A minibinder against an archaeal S-adenosylmethionine decarboxylase

The starting design was a 94-residue minibinder that laid a three-stranded sheet against S-adenosylmethionine decarboxylase from a Candidatus Woesearchaeota archaeon. All structures and binding changes described here were computed, not observed.

Target sequence: MQGAYLIGHVETKDKKLLKSASSIRAAICKVCGVMGFRIVGEKCYTFDAPPGVTYCFILSQSHFIIHTWPEESKIFFDLFTCGEEVNAERLIETISKEFKGKVGKIRRIGYK

Starting binder sequence: MKKYIITARVRPHEDEKGKFVLFTLVLQLLDEKGKVIDEAGIAKRVEKKSLEEAEKEAEELVEELKEQVEDEEMRKALPELLEAAKKEVKKLVS

Modelled complex:
């Protein structure tokens, strides 16, 4: 496989995680550590009204993007990977643990 | 001809607030060459007290996952995924 997106949702009631860029960063750093992803760059934006965080991580051969929606108690994520197959079970297990929520609505979109 | 893979994991964990269990259920559809061509998954932290409560949680998660699954072969795999999840739950009490 030359590349794929994995997208999904997290439902969580942790209000600090939903509104804090630093909390999102800490959670993603742990996920990347478990998955073996190397972060090489990052950029975030924190919204005030309505509150939320958009956090973009550039990985050595990929990207990982997080959007929080505190009013909905939801986090949206997408992960693009090149060349390597991502272990989906390990990914969503780790995301569920670190984001303290339920991960679902998983979709896989592949390139040829 | 399509094939599928089911994965059910129920793993104990602990943090500052106490013990919990991570449910991880994944269903993958493969093509003839063994490549993953479709995927559905759900993962959740669960603080459950009893076997019955944990088995009910597995039922609820598979039912929710069913809403995501459109492929008929993947839908046929859902009962097997549920049974695998219940087997994993029973290992927690053994």
């Amino acid at each position: 496989m030359q590349g794929a997106y994995l997208i999904g949702h997290v439902e969580t009631k942790d209000k600090k995680l939903l509104k804090s860029a630093s909390s999102i960063r800490a959670a993603i750093c742990k996920v990347c550590g478990v998955m073996g992803f190397r972060i090489v760059g990052e950029k975030c934006y924190t919204f005030d009204a309505p509150p939320g965080v958009t956090y973009c991580f550039i990985l050595s051969q990929s990207h990982f993007i997080i959007h929080t929606w505190p009013e909905e108690s939801k986090i949206f994520f997408d992960l693009f990977t090149c060349g390597e197959e991502v272990n989906a079970e390990r990914l969503i297990e780790t995301i569920s643990k670190e984001f303290k929520g339920k991960v679902g609505k998983i979709r896989r979109i592949g390139y040829k | 001809m399509k094939k599928y893979i089911i994965t059910a994991r129920v793993r104990p964990h602990e943090d500052e607030k106490g013990k919990f269990v991570l449910f991880t259920l994944v269903l993958q559809l493969l093509d003839e060459k063994g490549k993953v061509i479709d995927e559905a998954g759900i993962a959740k932290r669960v603080e459950k007290k009893s076997l019955e409560e944990a088995e009910k949680e597995a039922e609820e998660l598979v039912e929710e996952l069913k809403e995501q699954v459109e492929d008929e072969e993947m839908r046929k795999a859902l009962p097997e995924l549920l049974e695998a999840a219940k087997k994993e739950v029973k290992k927690l009490v053994s």

The binder's first two strands covered a target helix bearing E89, I92, E93 and K97, with binder R9 and R11 forming salt bridges to the two glutamates. The third strand ran beside the target, making a backbone hydrogen bond from binder A43 to target V103 and a salt bridge from binder E39 to target R108. From the binder's first helix, E64 paired with target K102. Each mutant carried substitutions in the binder and was compared with the parent sequence, meaning the best design up to that point.

A40→V + R45→F was a large predicted loss for binding, and the mutant could not be placed reliably on the target. Binder A40 had grazed target I106, while R45 had rested against target K100. A branched valine may have crowded the strand, or phenylalanine may have suited the lysine-rich loop poorly.

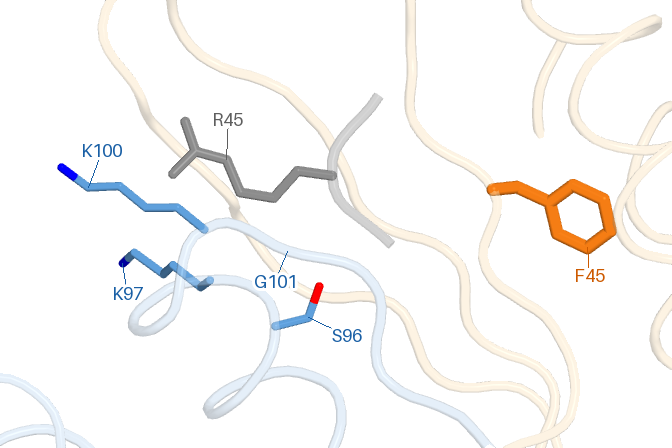
R45→F overlaid on the parent's pose near target S96, K97, K100 and G101, with the old side chain gray, the new one orange and target residues blue. Each close-up shows one of several predicted models, with close polar atoms joined by dashes; the description keeps to bonds found in a majority of the models.

Against the parent sequence, L22→M + V36→L was predicted to leave binding about the same. Methionine kept the contact with target K97 and added E93 and S96, while leucine reached target E85 as well as R108. These wider contacts brought no evident benefit, and the parent was retained.

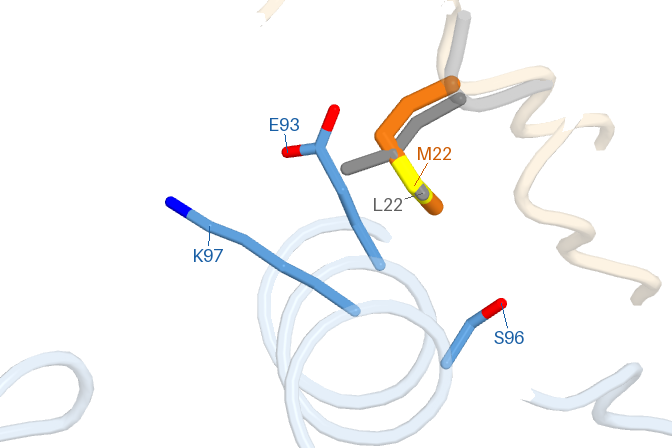
L22→M beside target E93, S96 and K97.

The H13→Y + E39→I mutant won on predicted affinity by a wide margin and became the parent sequence. Tyrosine settled against target K97, which histidine had only brushed. Isoleucine gave up the salt bridge to target R108 but still lay against that residue, and it reached target L6, A88 and I106. Covering this nonpolar patch was plausibly worth more than an exposed ion pair, although either substitution could have contributed.

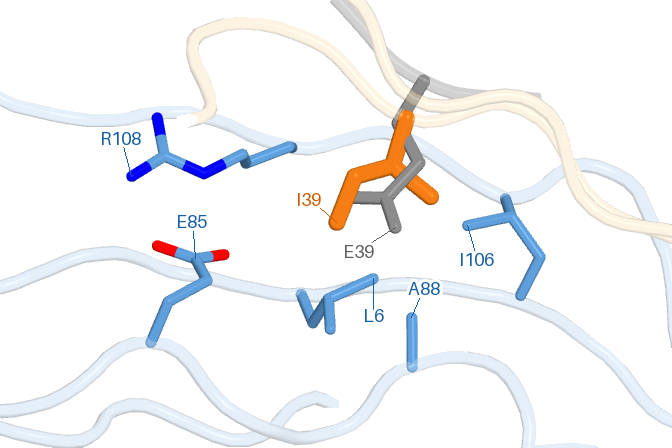
E39→I among target L6, E85, A88, I106 and R108.

A43→Q + E64→D was a heavy loss for modelled binding and left no dependable complex. Binder A43 had sat against target I92 where the two backbones met, a place probably too tight for glutamine. The shorter aspartate may also have struggled to reach target K102.

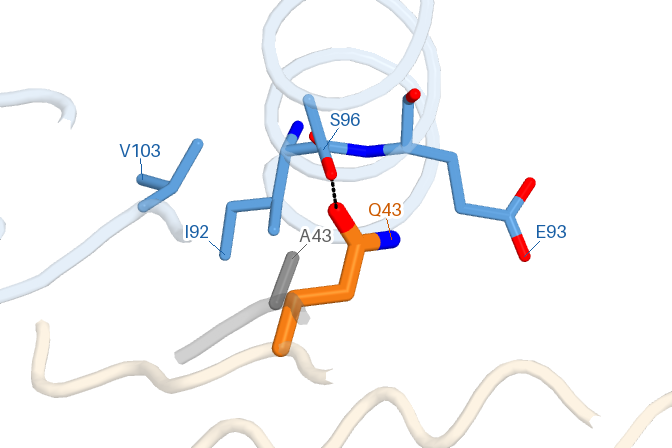
A43→Q near target I92, E93, S96 and V103.

Y13→G + K44→D was predicted to leave the binder about as good as its parent, and was not carried forward. Glycine lost the contact with target K97, while aspartate lay against target K102 as lysine had. This suggested that the tyrosine was dispensable, unless the acid beside K102 made up for its removal.

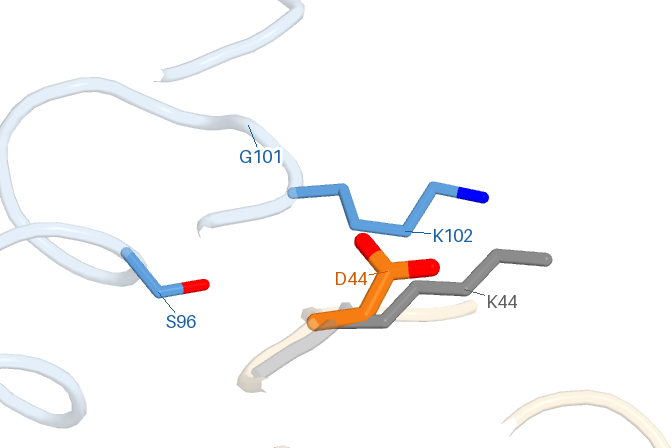
K44→D near target S96, G101 and K102.

The L25→P + E64→K mutant lost to the parent on computed affinity. Binder position 25 had no lasting target contact in either form, but proline removes a backbone hydrogen-bond donor and may have disturbed the sheet. At binder position 64, the salt bridge to target K102 gave way to two positive charges close together.

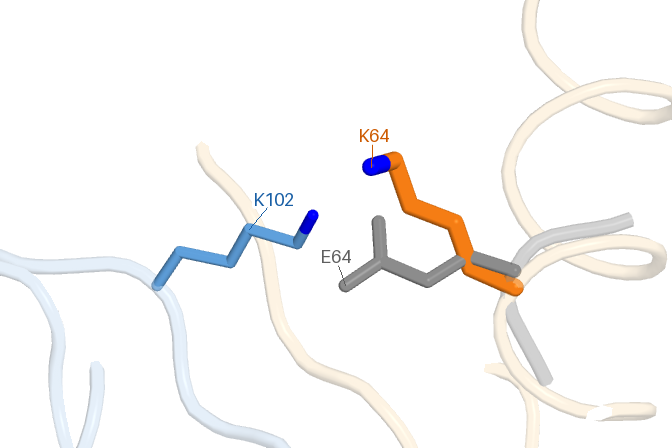
E64→K beside target K102.

T7→I + V46→M was a predicted gain for binding, and both substitutions were kept. Isoleucine lay against target E89 as threonine had, while binder position 46 stayed clear of the target. Binder R11 gained a salt bridge to target E89 and contact with E93, but it had done the same in the preceding mutant, so the contacts did not readily explain the gain.

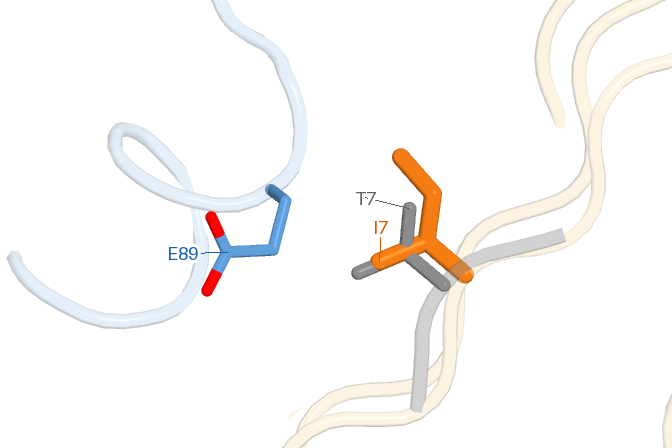
T7→I beside target E89.

Against the new parent sequence, L22→T + T24→A was predicted to make a far poorer binder, with no well-defined placement. Binder L22 had covered target E93 and K97, and T24 had touched target E89, I92 and E93. Shrinking both probably stripped too much surface from the center of the contact with the helix.

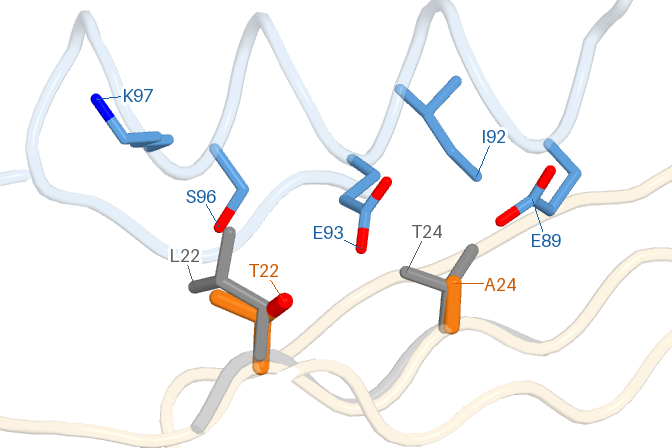
L22→T + T24→A overlaid on the parent's pose near target E89, I92, E93, S96 and K97.

The I39→D + G41→E mutant lost badly on predicted affinity and found no convincing binding mode. Aspartate put a charge where isoleucine had covered target L6 and A88. Binder G41 had skimmed target I92 and the stretch from V103 to I106, where a glutamate would probably be both cramped and poorly solvated.

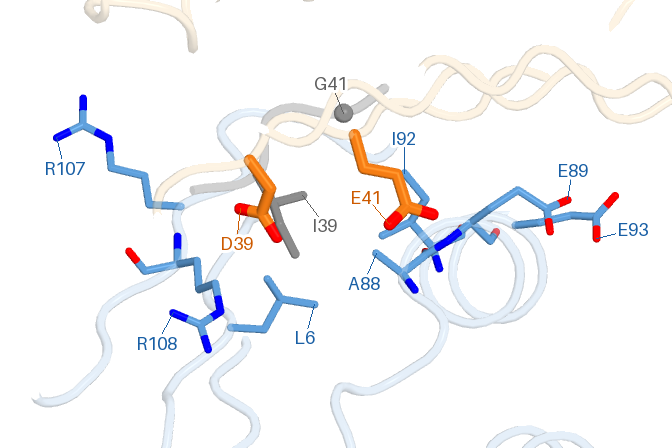
I39→D + G41→E overlaid on the parent's pose near target L6, A88, E89, I92, E93 and R108.

R11→K + L22→P was a large computed loss for binding, and the complex became uncertain. Binder R11 had bridged target E89 and E93; lysine kept the charge but lacked arginine's broad hydrogen-bonding head. Proline replaced the leucine over target E93 and K97, and could by itself have distorted the second strand.

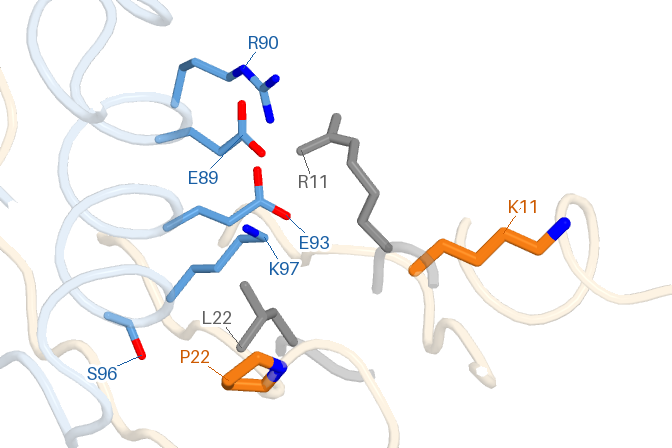
R11→K + L22→P overlaid on the parent's pose near target E89, R90, E93, S96 and K97.

L25→H + A43→F was predicted to leave the binder much weaker, without a credible docking position. Binder L25 had only grazed target I92, whereas A43 had pressed against it and hydrogen-bonded to target S96 and V103. Phenylalanine, like glutamine earlier, may have pushed the backbones apart, though histidine could also have unsettled the sheet.

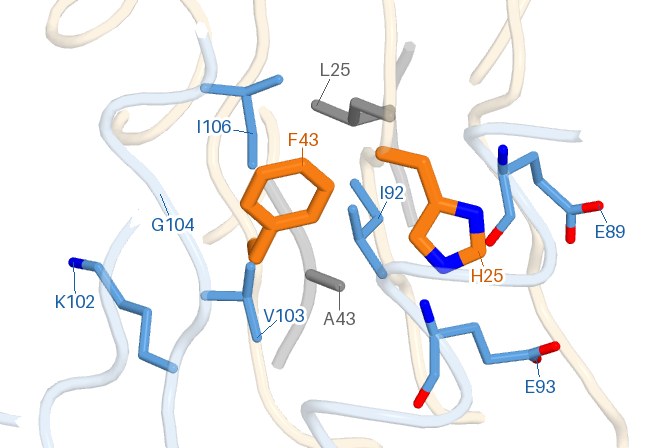
L25→H + A43→F overlaid on the parent's pose near target I92, E93, V103 and I106.

The V36→Y + I39→E mutant fell far behind the parent on modelled affinity. Tyrosine touched target R108 but lost valine's backbone hydrogen bond to it and the contact with target E85. Glutamate restored the original salt bridge to R108 while uncovering target L6 and A88. This mirrored the earlier gain and supported a preference for a nonpolar residue at binder position 39, without isolating it.

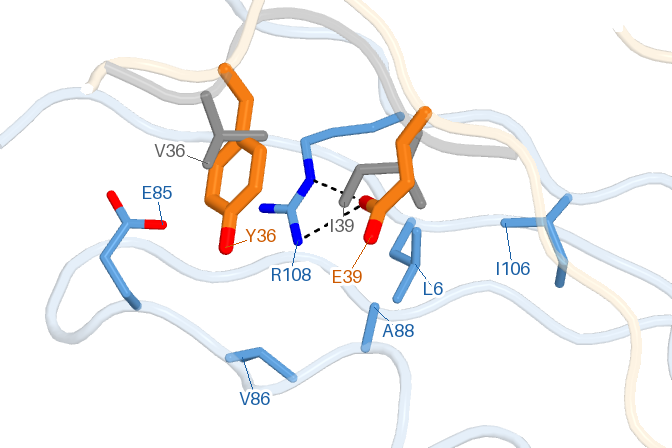
V36→Y + I39→E near target L6, E85, A88, I106 and R108.

R9→Y + G41→I was a severe predicted loss for binding and gave no trustworthy complex. Tyrosine could not reproduce the salt bridge from binder R9 to target E89. Since isoleucine at binder position 41 fared no better than glutamate, lack of room seemed a likelier common cause than polarity.

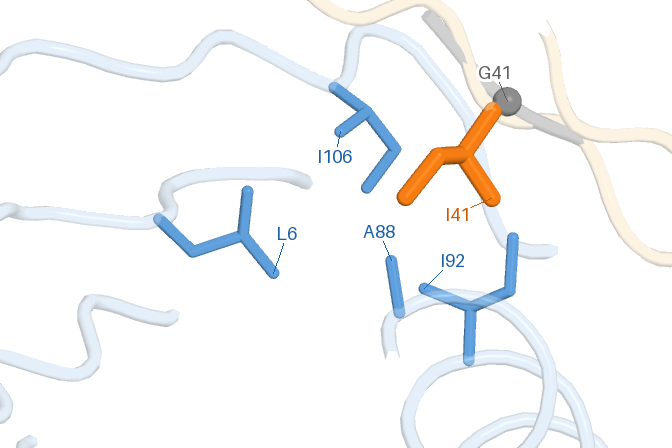
G41→I overlaid on the parent's pose near target L6, A88, I92 and I106.

D15→E + L22→V was predicted to give a better binder, and this mutant became the parent sequence. Aspartate had made no sustained target contact, but the longer glutamate formed a salt bridge with target K97. Valine, which suits β-strands, preserved the contacts with target E93 and K97. Binder F20 and R45 also engaged K97, so the gain may have come from enclosing that lysine more fully.

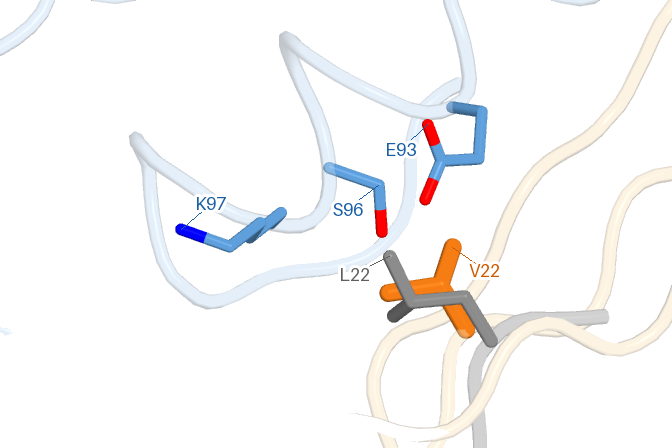
L22→V beside target E93, S96 and K97.

The R11→F + D38→Q mutant lost heavily on computed affinity, and its position on the target was unresolved. Binder D38 had only brushed target R108, whereas R11 had paired with target E89 and lain against E93. Placing an aromatic ring between those acids was the more obvious liability.

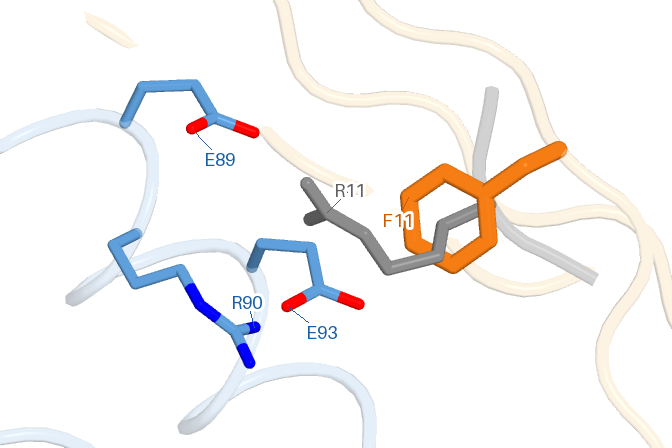
R11→F overlaid on the parent's pose near target E89, R90 and E93.

R9→G + R11→N was a large loss for predicted binding, again without a reliable placement. Both binder arginines had contacted target E89. Their removal took positive charge away from the acidic helix face, and glycine may also have loosened the first strand.

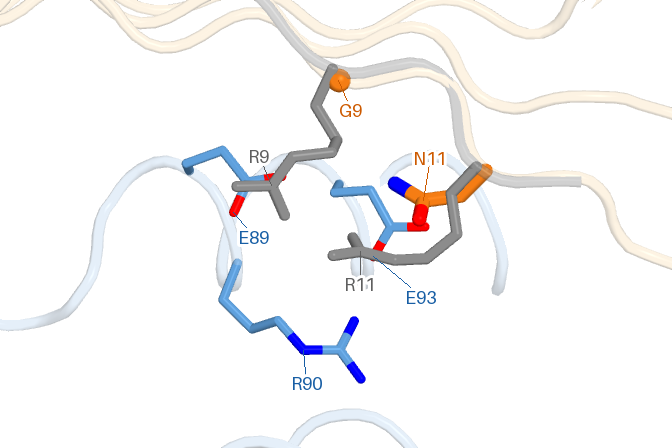
R9→G + R11→N overlaid on the parent's pose near target E89, R90 and E93.

D38→N + E64→I was predicted to leave a far poorer binder whose orientation was in doubt. Asparagine removed a negative charge near target R108. Isoleucine removed the acid that had paired with target K102, a loss apparently not offset by relieving repulsion from target E11.

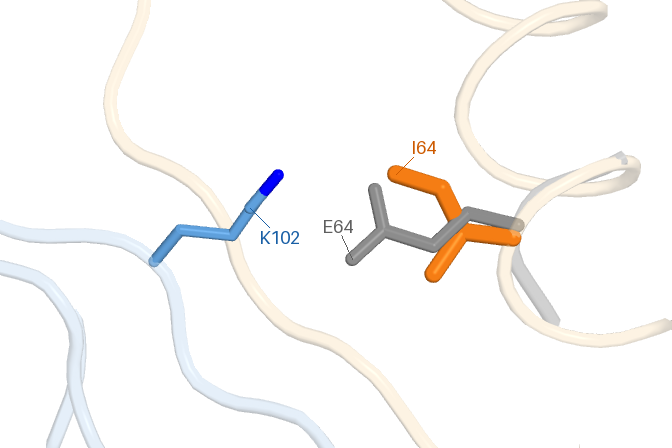
E64→I overlaid on the parent's pose beside target K102.

The I37→L + E64→R mutant lost by a wide margin on modelled affinity and yielded no secure complex. Binder I37 had made only glancing contact with target R108. Arginine might have complemented target E11, but it replaced the partner of target K102 with a like charge. Every mutant that altered binder E64 had scored below its parent, though always alongside a second substitution.

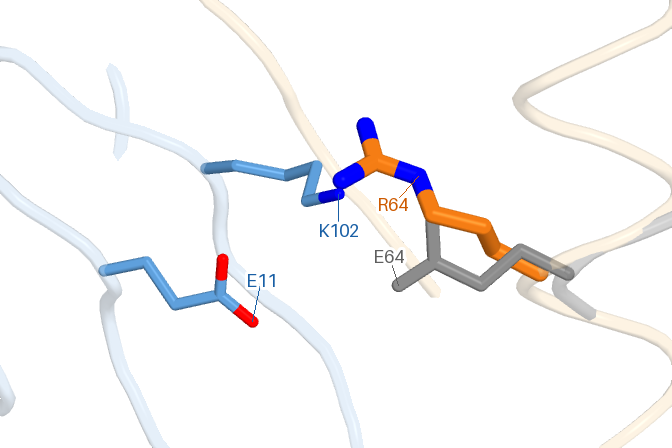
E64→R overlaid on the parent's pose near target E11 and K102.

The best design overall carried T7→I + H13→Y + D15→E + L22→V + E39→I + V46→M. It was predicted to bind far better than the starting design, with a confidently modelled interface.

Final binder sequence: MKKYIIIARVRPYEEEKGKFVVFTLVLQLLDEKGKVIDIAGIAKRMEKKSLEEAEKEAEELVEELKEQVEDEEMRKALPELLEAAKKEVKKLVS

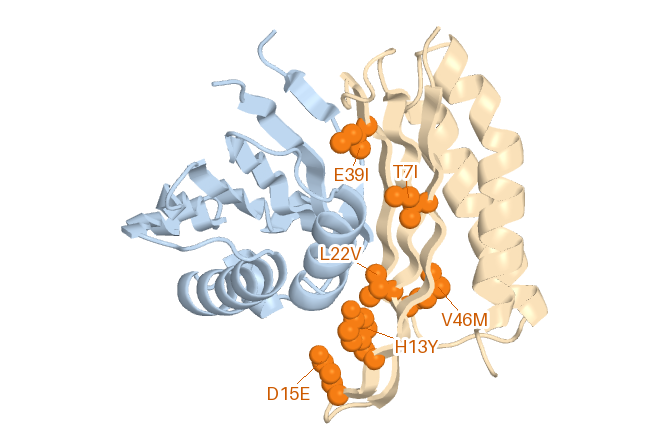
The final complex, with the target pale blue, the binder pale orange and side chains that differ from the start as orange spheres.

Although paired substitutions left individual contributions uncertain, the predictions favored a binder with arginines at positions 9 and 11, facing target E89 and E93, and glutamates at 15 and 64, facing target K97 and K102. They favored valine at binder position 22 and threonine at 24 over the target helix, and isoleucine at 39 over the nonpolar patch beside target A88 and R108. Where the binder's third strand met the target backbone, they favored glycine at 41 and alanine at 43. They disfavored bulk at those two positions, an acid at 39, proline in the second strand, and loss of the charges at 11 and 64.